# Editing a minibinder against a Mesorhizobium DUF3617 protein

The target is a DUF3617 family protein from an unclassified Mesorhizobium.

Target sequence: MIAPILAAVIGTAAMPAASPDYWLYAQWCDQKGEERMSVEASDVGFSEHTICQWTSGPPSGDHVETKISCASVYLNGDETVRMDERMVGLEARKGDPDQITVTVEGEPPSVFLRCEE

Starting binder: HLVIYASPDLDAADVERAVELALAERGESLLSAVYAKLGASFVVQATARRPDGSPVRAQVWIRQHRPGNRLTVTTRADDSPEEDTVEIEVRR

Predicted starting complex, target first:
Amino acid sequence: MIAPILAAVIGTAAMPAASPDYWLYAQWCDQKGEERMSVEASDVGFSEHTICQWTSGPPSGDHVETKISCASVYLNGDETVRMDERMVGLEARKGDPDQITVTVEGEPPSVFLRCEE
Amino acid sequence: HLVIYASPDLDAADVERAVELALAERGESLLSAVYAKLGASFVVQATARRPDGSPVRAQVWIRQHRPGNRLTVTTRADDSPEEDTVEIEVRR
Repeated sequence: MIAPILAAVIGTAAMPAASPDYWLYAQWCDQKGEERMSVEASDVGFSEHTICQWTSGPPSGDHVETKISCASVYLNGDETVRMDERMVGLEARKGDPDQITVTVEGEPPSVFLRCEE
Repeated sequence: HLVIYASPDLDAADVERAVELALAERGESLLSAVYAKLGASFVVQATARRPDGSPVRAQVWIRQHRPGNRLTVTTRADDSPEEDTVEIEVRR
């Protein structure tokens, strides 16, 4: 059965007022070109099968400091399975250039810039 | 260049078409699928038919992202560590 964890899609759809034009909603690329991060109002995705949820609701403003709850996800029959759950630090700062710094405990920070078209 | 015609708010048939296109890039056809929506992603378990007629089960991850209203669709057969990724444009 599909686990009701992701009935949370419905719950998160009630989130306030994040503008569809908010500067953070984009694809972000690390400096090495090895990883992509997809930031949306509903959640954050990394390349492959990692999906991360906002822990404090959708972000706002020109400087964001928050944590996102990440897991590798797959579907097993009707059930959504989350593996390797971890908290990831996210700091976004609008600037020249706009950038996002991602911090995983025990690793150096990774810097992402807006992917080129 | 892969395209589906759909509203930005994909329904079940749109998800099915995206999976069909991704499998077709692998020479496979879709037999059945179930999926769950997770925010901007769809997580799919599919059964496909290989060119030799044999069935194979696969995971499919669909991520819808901005700009351009594009889908990134990644497929991994349950019996292989290899992943194939395609991009699909969503046109209204």

All structures and binding outcomes here are computer predictions, not laboratory measurements.

## Alanine 40 to proline, histidine 65 to serine

Problem: How do these edits, in a binder loop and strand 4 respectively, affect binding?

Solution: Predicted affinity falls sharply. Ala40 packs against target Glu40 and hydrogen-bonds through its backbone to target Ser42 and Asp43, while His65 bonds to target Gln27. The replacements only graze these partners. Proline's lack of a backbone NH may matter, but either edit could be responsible.

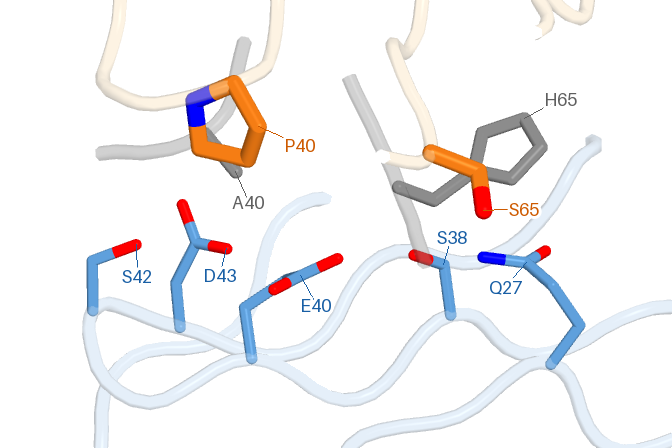
Alanine 40 to proline and histidine 65 to serine, with old side chains gray, new ones orange, and target Gln27, Glu40, Ser42 and Asp43 blue. Here and below, any dashes link polar atoms that lie close in one sampled model; some don't hold up in repeat predictions, and the text doesn't count them.

## Proline 67 to arginine

Problem: What does a positive charge do at this loop position?

Solution: Predicted affinity rises, and this variant becomes the incumbent, the design that edits now build on. Pro67 has no lasting contact, whereas Arg67 forms a salt bridge with target Asp21, the likely source of the gain.

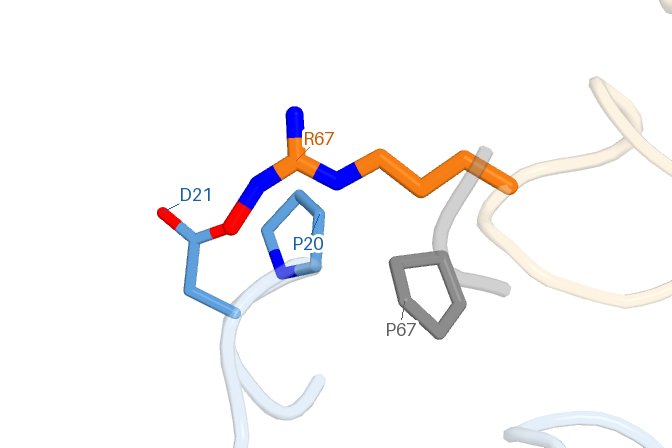
Proline 67 to arginine near target Pro20 and Asp21, with the old binder overlaid on the new pose.

## Tryptophan 61 to histidine, arginine 63 to isoleucine

Problem: How does strand 4 respond to smaller side chains?

Solution: The variant comes out far behind in the prediction and cannot be placed confidently. In the incumbent, Trp61 rests against target Glu48 and His49 and bonds to the backbone of target Val73. Arg63 hydrogen-bonds to target Ser38 and Asp43, also pairing with the latter's charge. Either loss could be costly.

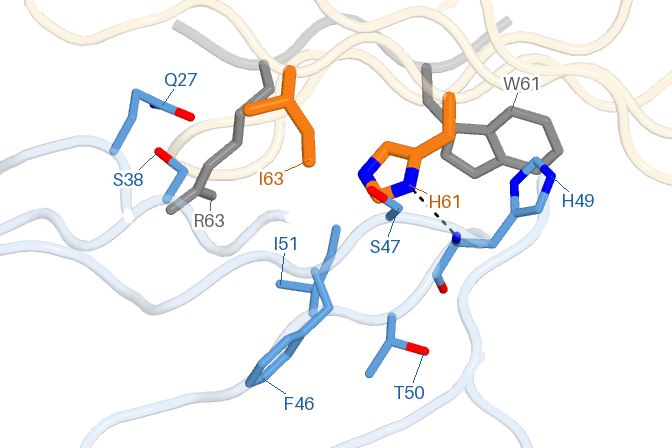
Tryptophan 61 to histidine and arginine 63 to isoleucine, with target Ser38, Phe46 and His49.

## Arginine 63 to asparagine, histidine 65 to lysine

Problem: What if the positive charge moves along strand 4?

Solution: This is a much poorer predicted binder, with no reliable pose. Asparagine is neutral and probably too short to replace arginine at target Asp43, though changing His65, beside target Gln27, may contribute.

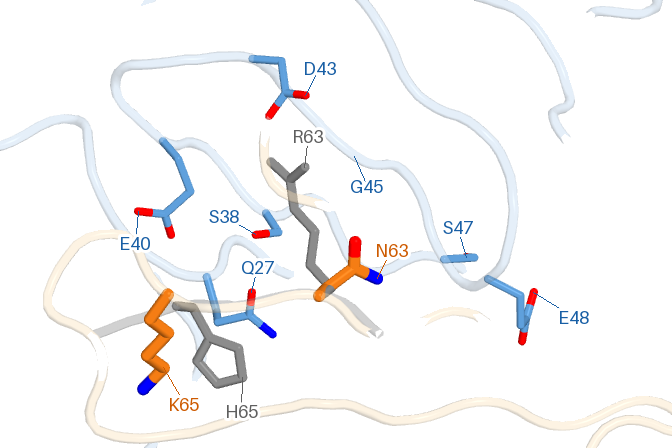
Arginine 63 to asparagine and histidine 65 to lysine, overlaid on the earlier pose near target Gln27, Ser38 and Asp43.

## Arginine 63 to glutamine

Problem: How does a neutral, polar replacement fare alone?

Solution: It underperforms badly in silico, and its placement is uncertain. Glutamine can hydrogen-bond but cannot form the salt bridge to target Asp43, suggesting that polarity is not enough here.

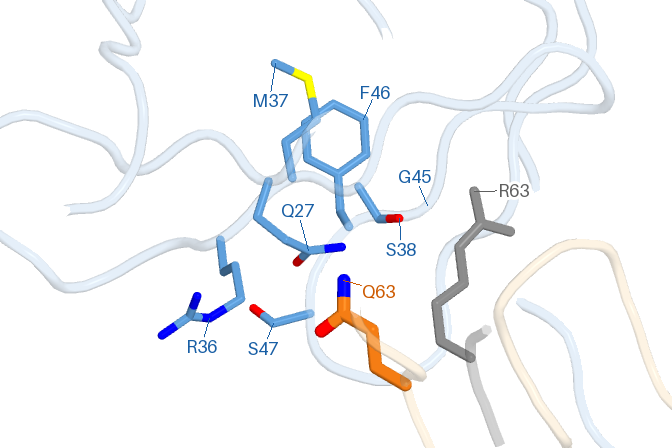
Arginine 63 to glutamine, with target Gln27, Ser38 and Phe46.

## Proline 81 to aspartate

Problem: What follows from adding an acid to this binder loop?

Solution: Predicted affinity is essentially unchanged, so the incumbent keeps proline. Neither residue consistently touches the target, which probably explains the indifference.

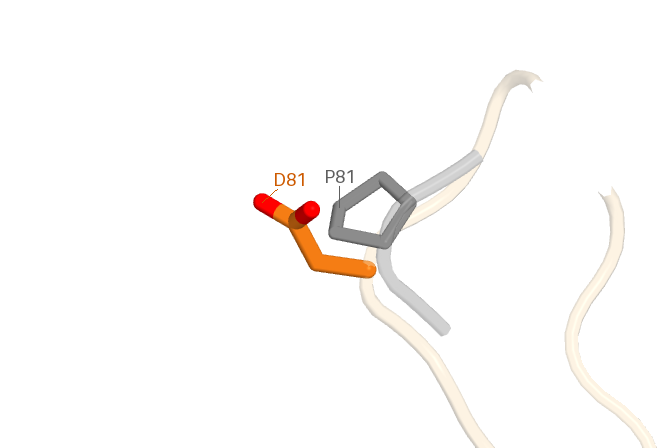
Proline 81 to aspartate, with no target residue near enough to show.

## Arginine 63 to lysine

Problem: What happens when one positive side chain replaces another?

Solution: Predicted affinity drops steeply. Lys63 bonds to the backbone of target Phe46 instead of engaging Ser38 and Asp43. The binder shifts, its Arg66 reaching the backbone of target Pro20 while its Ser41 leaves target Ile51. Beyond charge, the site seems to need arginine's flat guanidinium group, which donates hydrogen bonds in several directions.

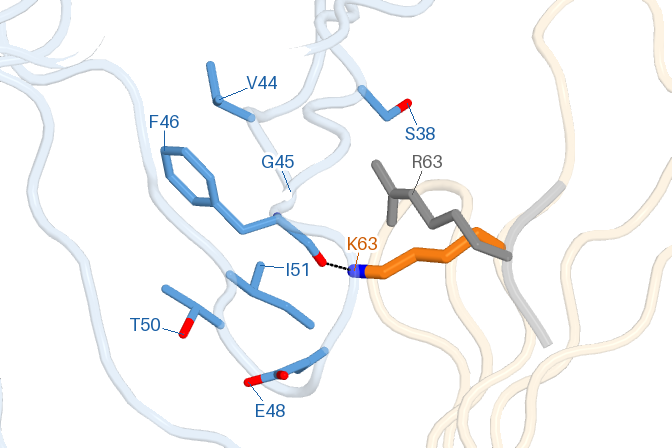
Arginine 63 to lysine, with target Ser38, Val44 and Phe46.

## Tyrosine 35 to phenylalanine, arginine 63 to phenylalanine

Problem: How do phenylalanines on strands 2 and 4 perform?

Solution: They are expected to hurt considerably. Position 35 only brushes target Leu75 either way. Phe63 trades polar bonds for packing against target Gln27, Arg36, Ser38, Phe46 and Ser47. In the shifted pose, binder Ala40 loses its hold, and the new contacts apparently cannot compensate.

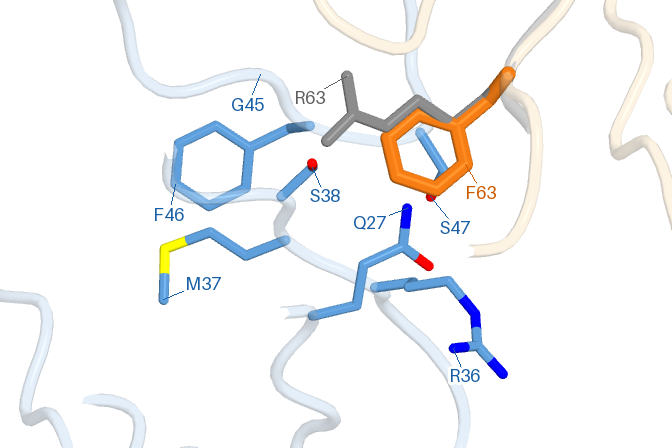
Arginine 63 to phenylalanine near target Gln27, Arg36 and Phe46, with the old binder overlaid on the new pose.

## Alanine 40 to leucine

Problem: What does a larger hydrophobic residue do in this loop?

Solution: Modelled binding is far weaker, with no dependable pose. Alanine sits against target Glu40, so leucine may crowd the spot and keep the loop's backbone from target Ser42 and Asp43.

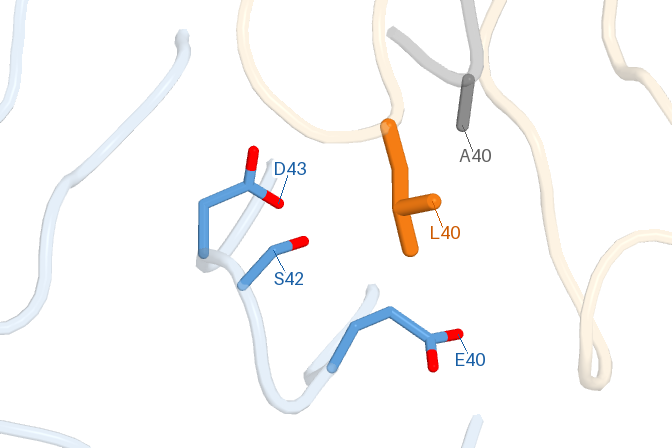
Alanine 40 to leucine, with target Glu40, Ser42 and Asp43.

## Valine 43 to glutamate

Problem: How does an acid fare on strand 3?

Solution: The variant underperforms in silico. Val43 nestles against target Val73, Tyr74 and Leu75. Glu43 keeps only Leu75 of these and adds a hydrogen bond to target His49. Despite extra packing elsewhere, binder Gln45 and Gln59 lose bonds to the target backbone at Gly77 and Leu75, respectively. Charge seems ill suited to this hydrophobic patch.

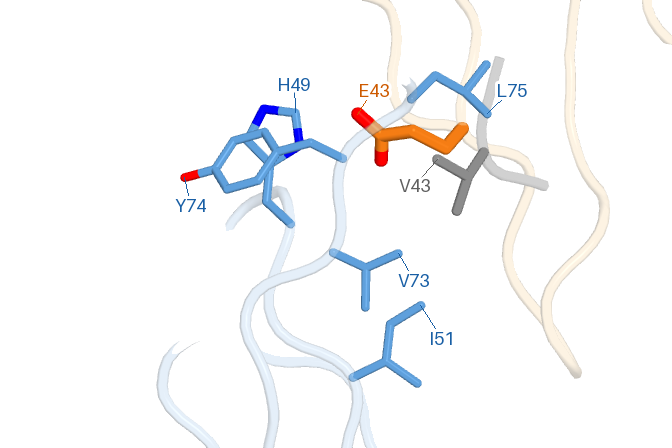
Valine 43 to glutamate, with target His49, Val73, Tyr74 and Leu75.

## Valine 43 to aspartate

Problem: Does a shorter acid behave differently?

Solution: The prediction puts it far behind the incumbent, without a convincing pose. Aspartate probably holds its charge against the hydrophobic patch, lacking glutamate's reach, and it also favors strands less than valine does.

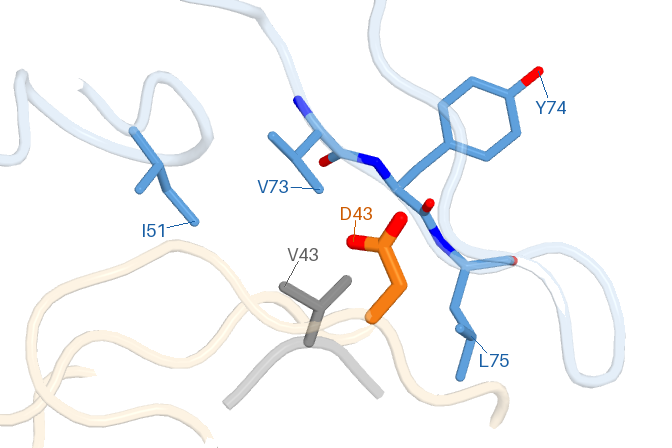
Valine 43 to aspartate, overlaid on the earlier pose near target Val73, Tyr74 and Leu75.

## Lysine 37 to alanine

Problem: What comes of trimming this strand 2 side chain?

Solution: Predicted affinity plunges, and the binder's position becomes uncertain. Lys37 has no persistent target contact, so the contacts do not explain this result.

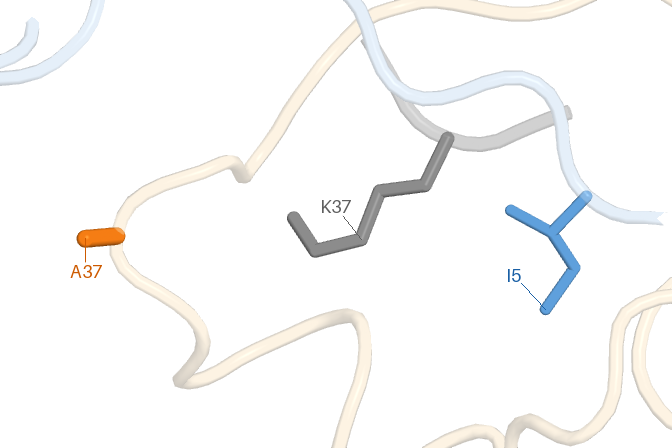
Lysine 37 to alanine, overlaid on the earlier pose, with target Ile5.

## Valine 44 to asparagine, arginine 63 to alanine

Problem: How do these edits to strands 3 and 4 combine?

Solution: They yield a far poorer predicted binder that cannot be reliably placed. Val44 merely skims target Leu75, while alanine removes the group that engages target Ser38 and Asp43. Losing arginine is the likelier cause, though this variant does not isolate it.

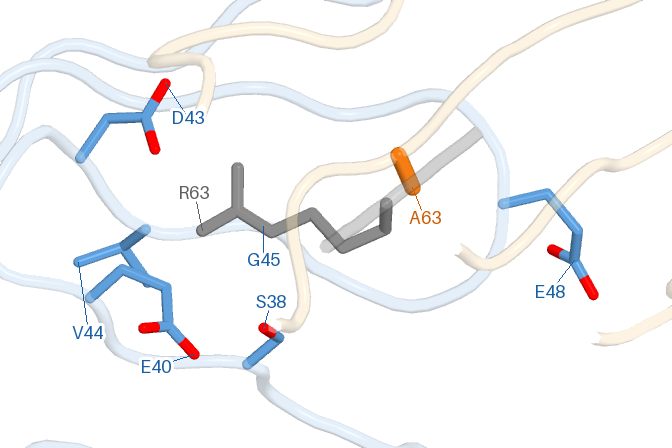
Arginine 63 to alanine, overlaid on the earlier pose near target Ser38 and Asp43.

## Valine 34 to glutamine, glutamate 83 to tyrosine

Problem: What do an amide on strand 2 and an aromatic ring in a loop do together?

Solution: The variant outperforms in silico and becomes the incumbent. Glu83 bonds to target His49 but sits near the like-charged target Glu48. Tyr83 keeps the bond and packs against both, plausibly relieving repulsion. Gln34, like valine, hardly meets target Leu75 and Gly77, and binder Trp61 gains contact with target Tyr74. The edits' separate contributions are unknown.

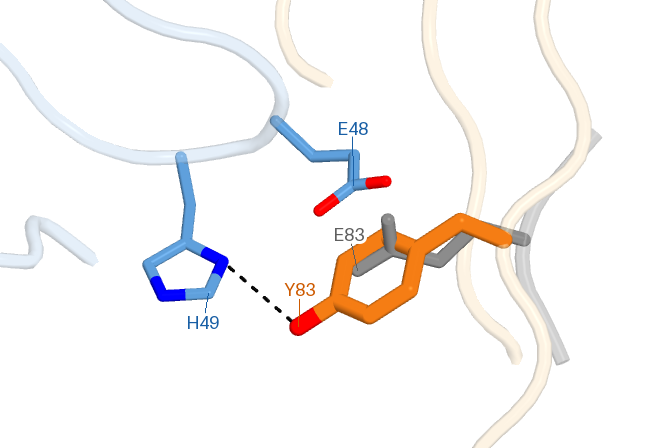
Glutamate 83 to tyrosine, with target Glu48 and His49.

## Arginine 63 to tryptophan, arginine 67 to lysine

Problem: What if strand 4 takes a large ring and the neighboring loop a lysine?

Solution: The pair is expected to hurt greatly. Trp63 bonds to target Gln27 and spreads over Met37, Phe46 and their neighbors, but forgoes Asp43. Lys67 touches target Glu117 instead of Asp21. As the pose moves, binder Ala40 loses its backbone bonds. Broad packing again seems a poor substitute for specific polar contacts.

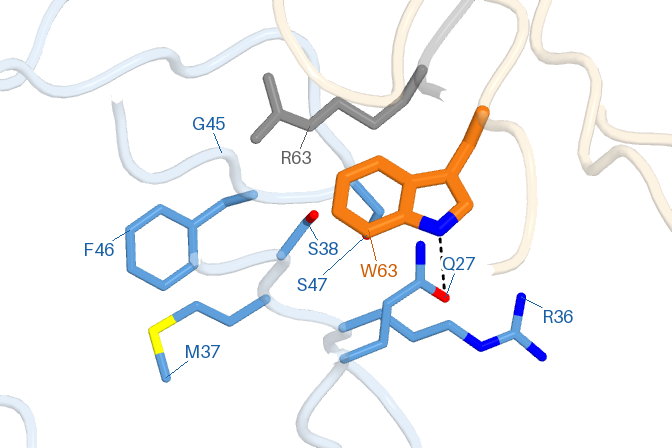
Arginine 63 to tryptophan, with target Gln27, Met37 and Phe46.

## Arginine 49 to leucine, glycine 68 to alanine

Problem: How do nonpolar replacements on strand 3 and in a loop fare?

Solution: They come out ahead in the prediction, and both are kept. Neither position steadily touches the target, before or after. Elsewhere, binder His65 gains a hydrogen bond to target Ser38, and the Arg66 backbone bonds to target Glu40. Arg67 trades its salt bridge with target Asp21 for packing. Alanine might stiffen the loop, but the contacts do not settle the cause.

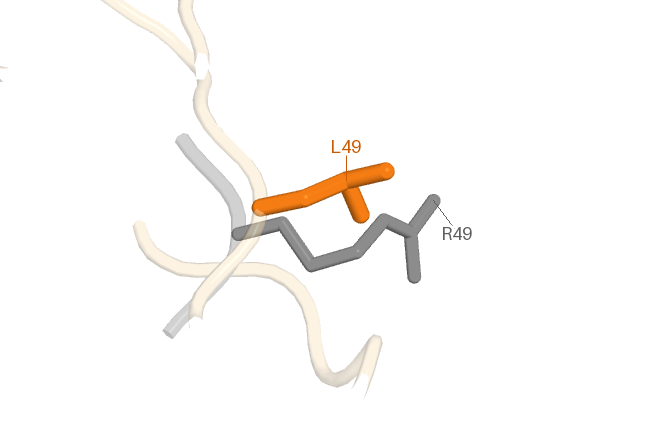
Arginine 49 to leucine, with no target residue near enough to show.

## The resulting design

The last incumbent is the best overall and a far better predicted binder than the start. It carries valine 34 to glutamine, arginine 49 to leucine, proline 67 to arginine, glycine 68 to alanine and glutamate 83 to tyrosine.

Final binder: HLVIYASPDLDAADVERAVELALAERGESLLSAQYAKLGASFVVQATALRPDGSPVRAQVWIRQHRRANRLTVTTRADDSPEYDTVEIEVRR

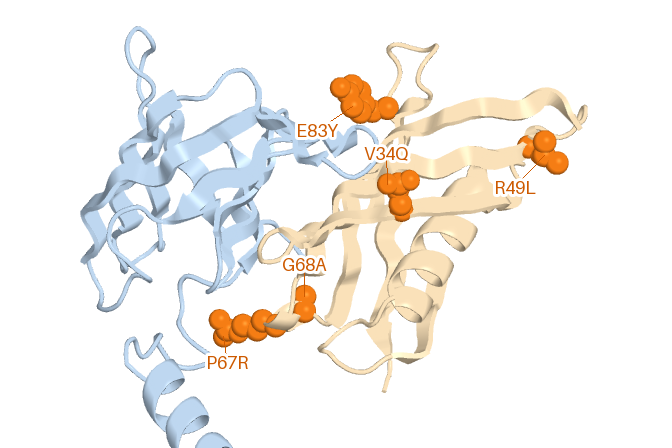
The final complex, with the target pale blue, the binder pale orange and changed side chains as orange spheres.

## What this target wants

Above all, the predictions favor arginine at binder position 63, engaging target Ser38 and Asp43. Every variant replacing it does far worse, even with lysine. They also favor a small residue with an available backbone NH at 40, and a hydrophobic one such as valine at 43, facing target Val73, Tyr74 and Leu75. Binder Leu38 and Trp61 add packing in that region, while Gln34, Gln45 and Gln59 bond to the target backbone, though none of these is tested alone.

In the loops, the favored design puts arginine at 67 beside target Asp21, and tyrosine at 83 against target Glu48 and His49, the latter tested only alongside another edit.

The predictions argue against bulk at 40, acids at 43, and possibly an acid at 83. They also favor keeping Lys37, a reminder that a residue without steady contacts is not necessarily safe to change.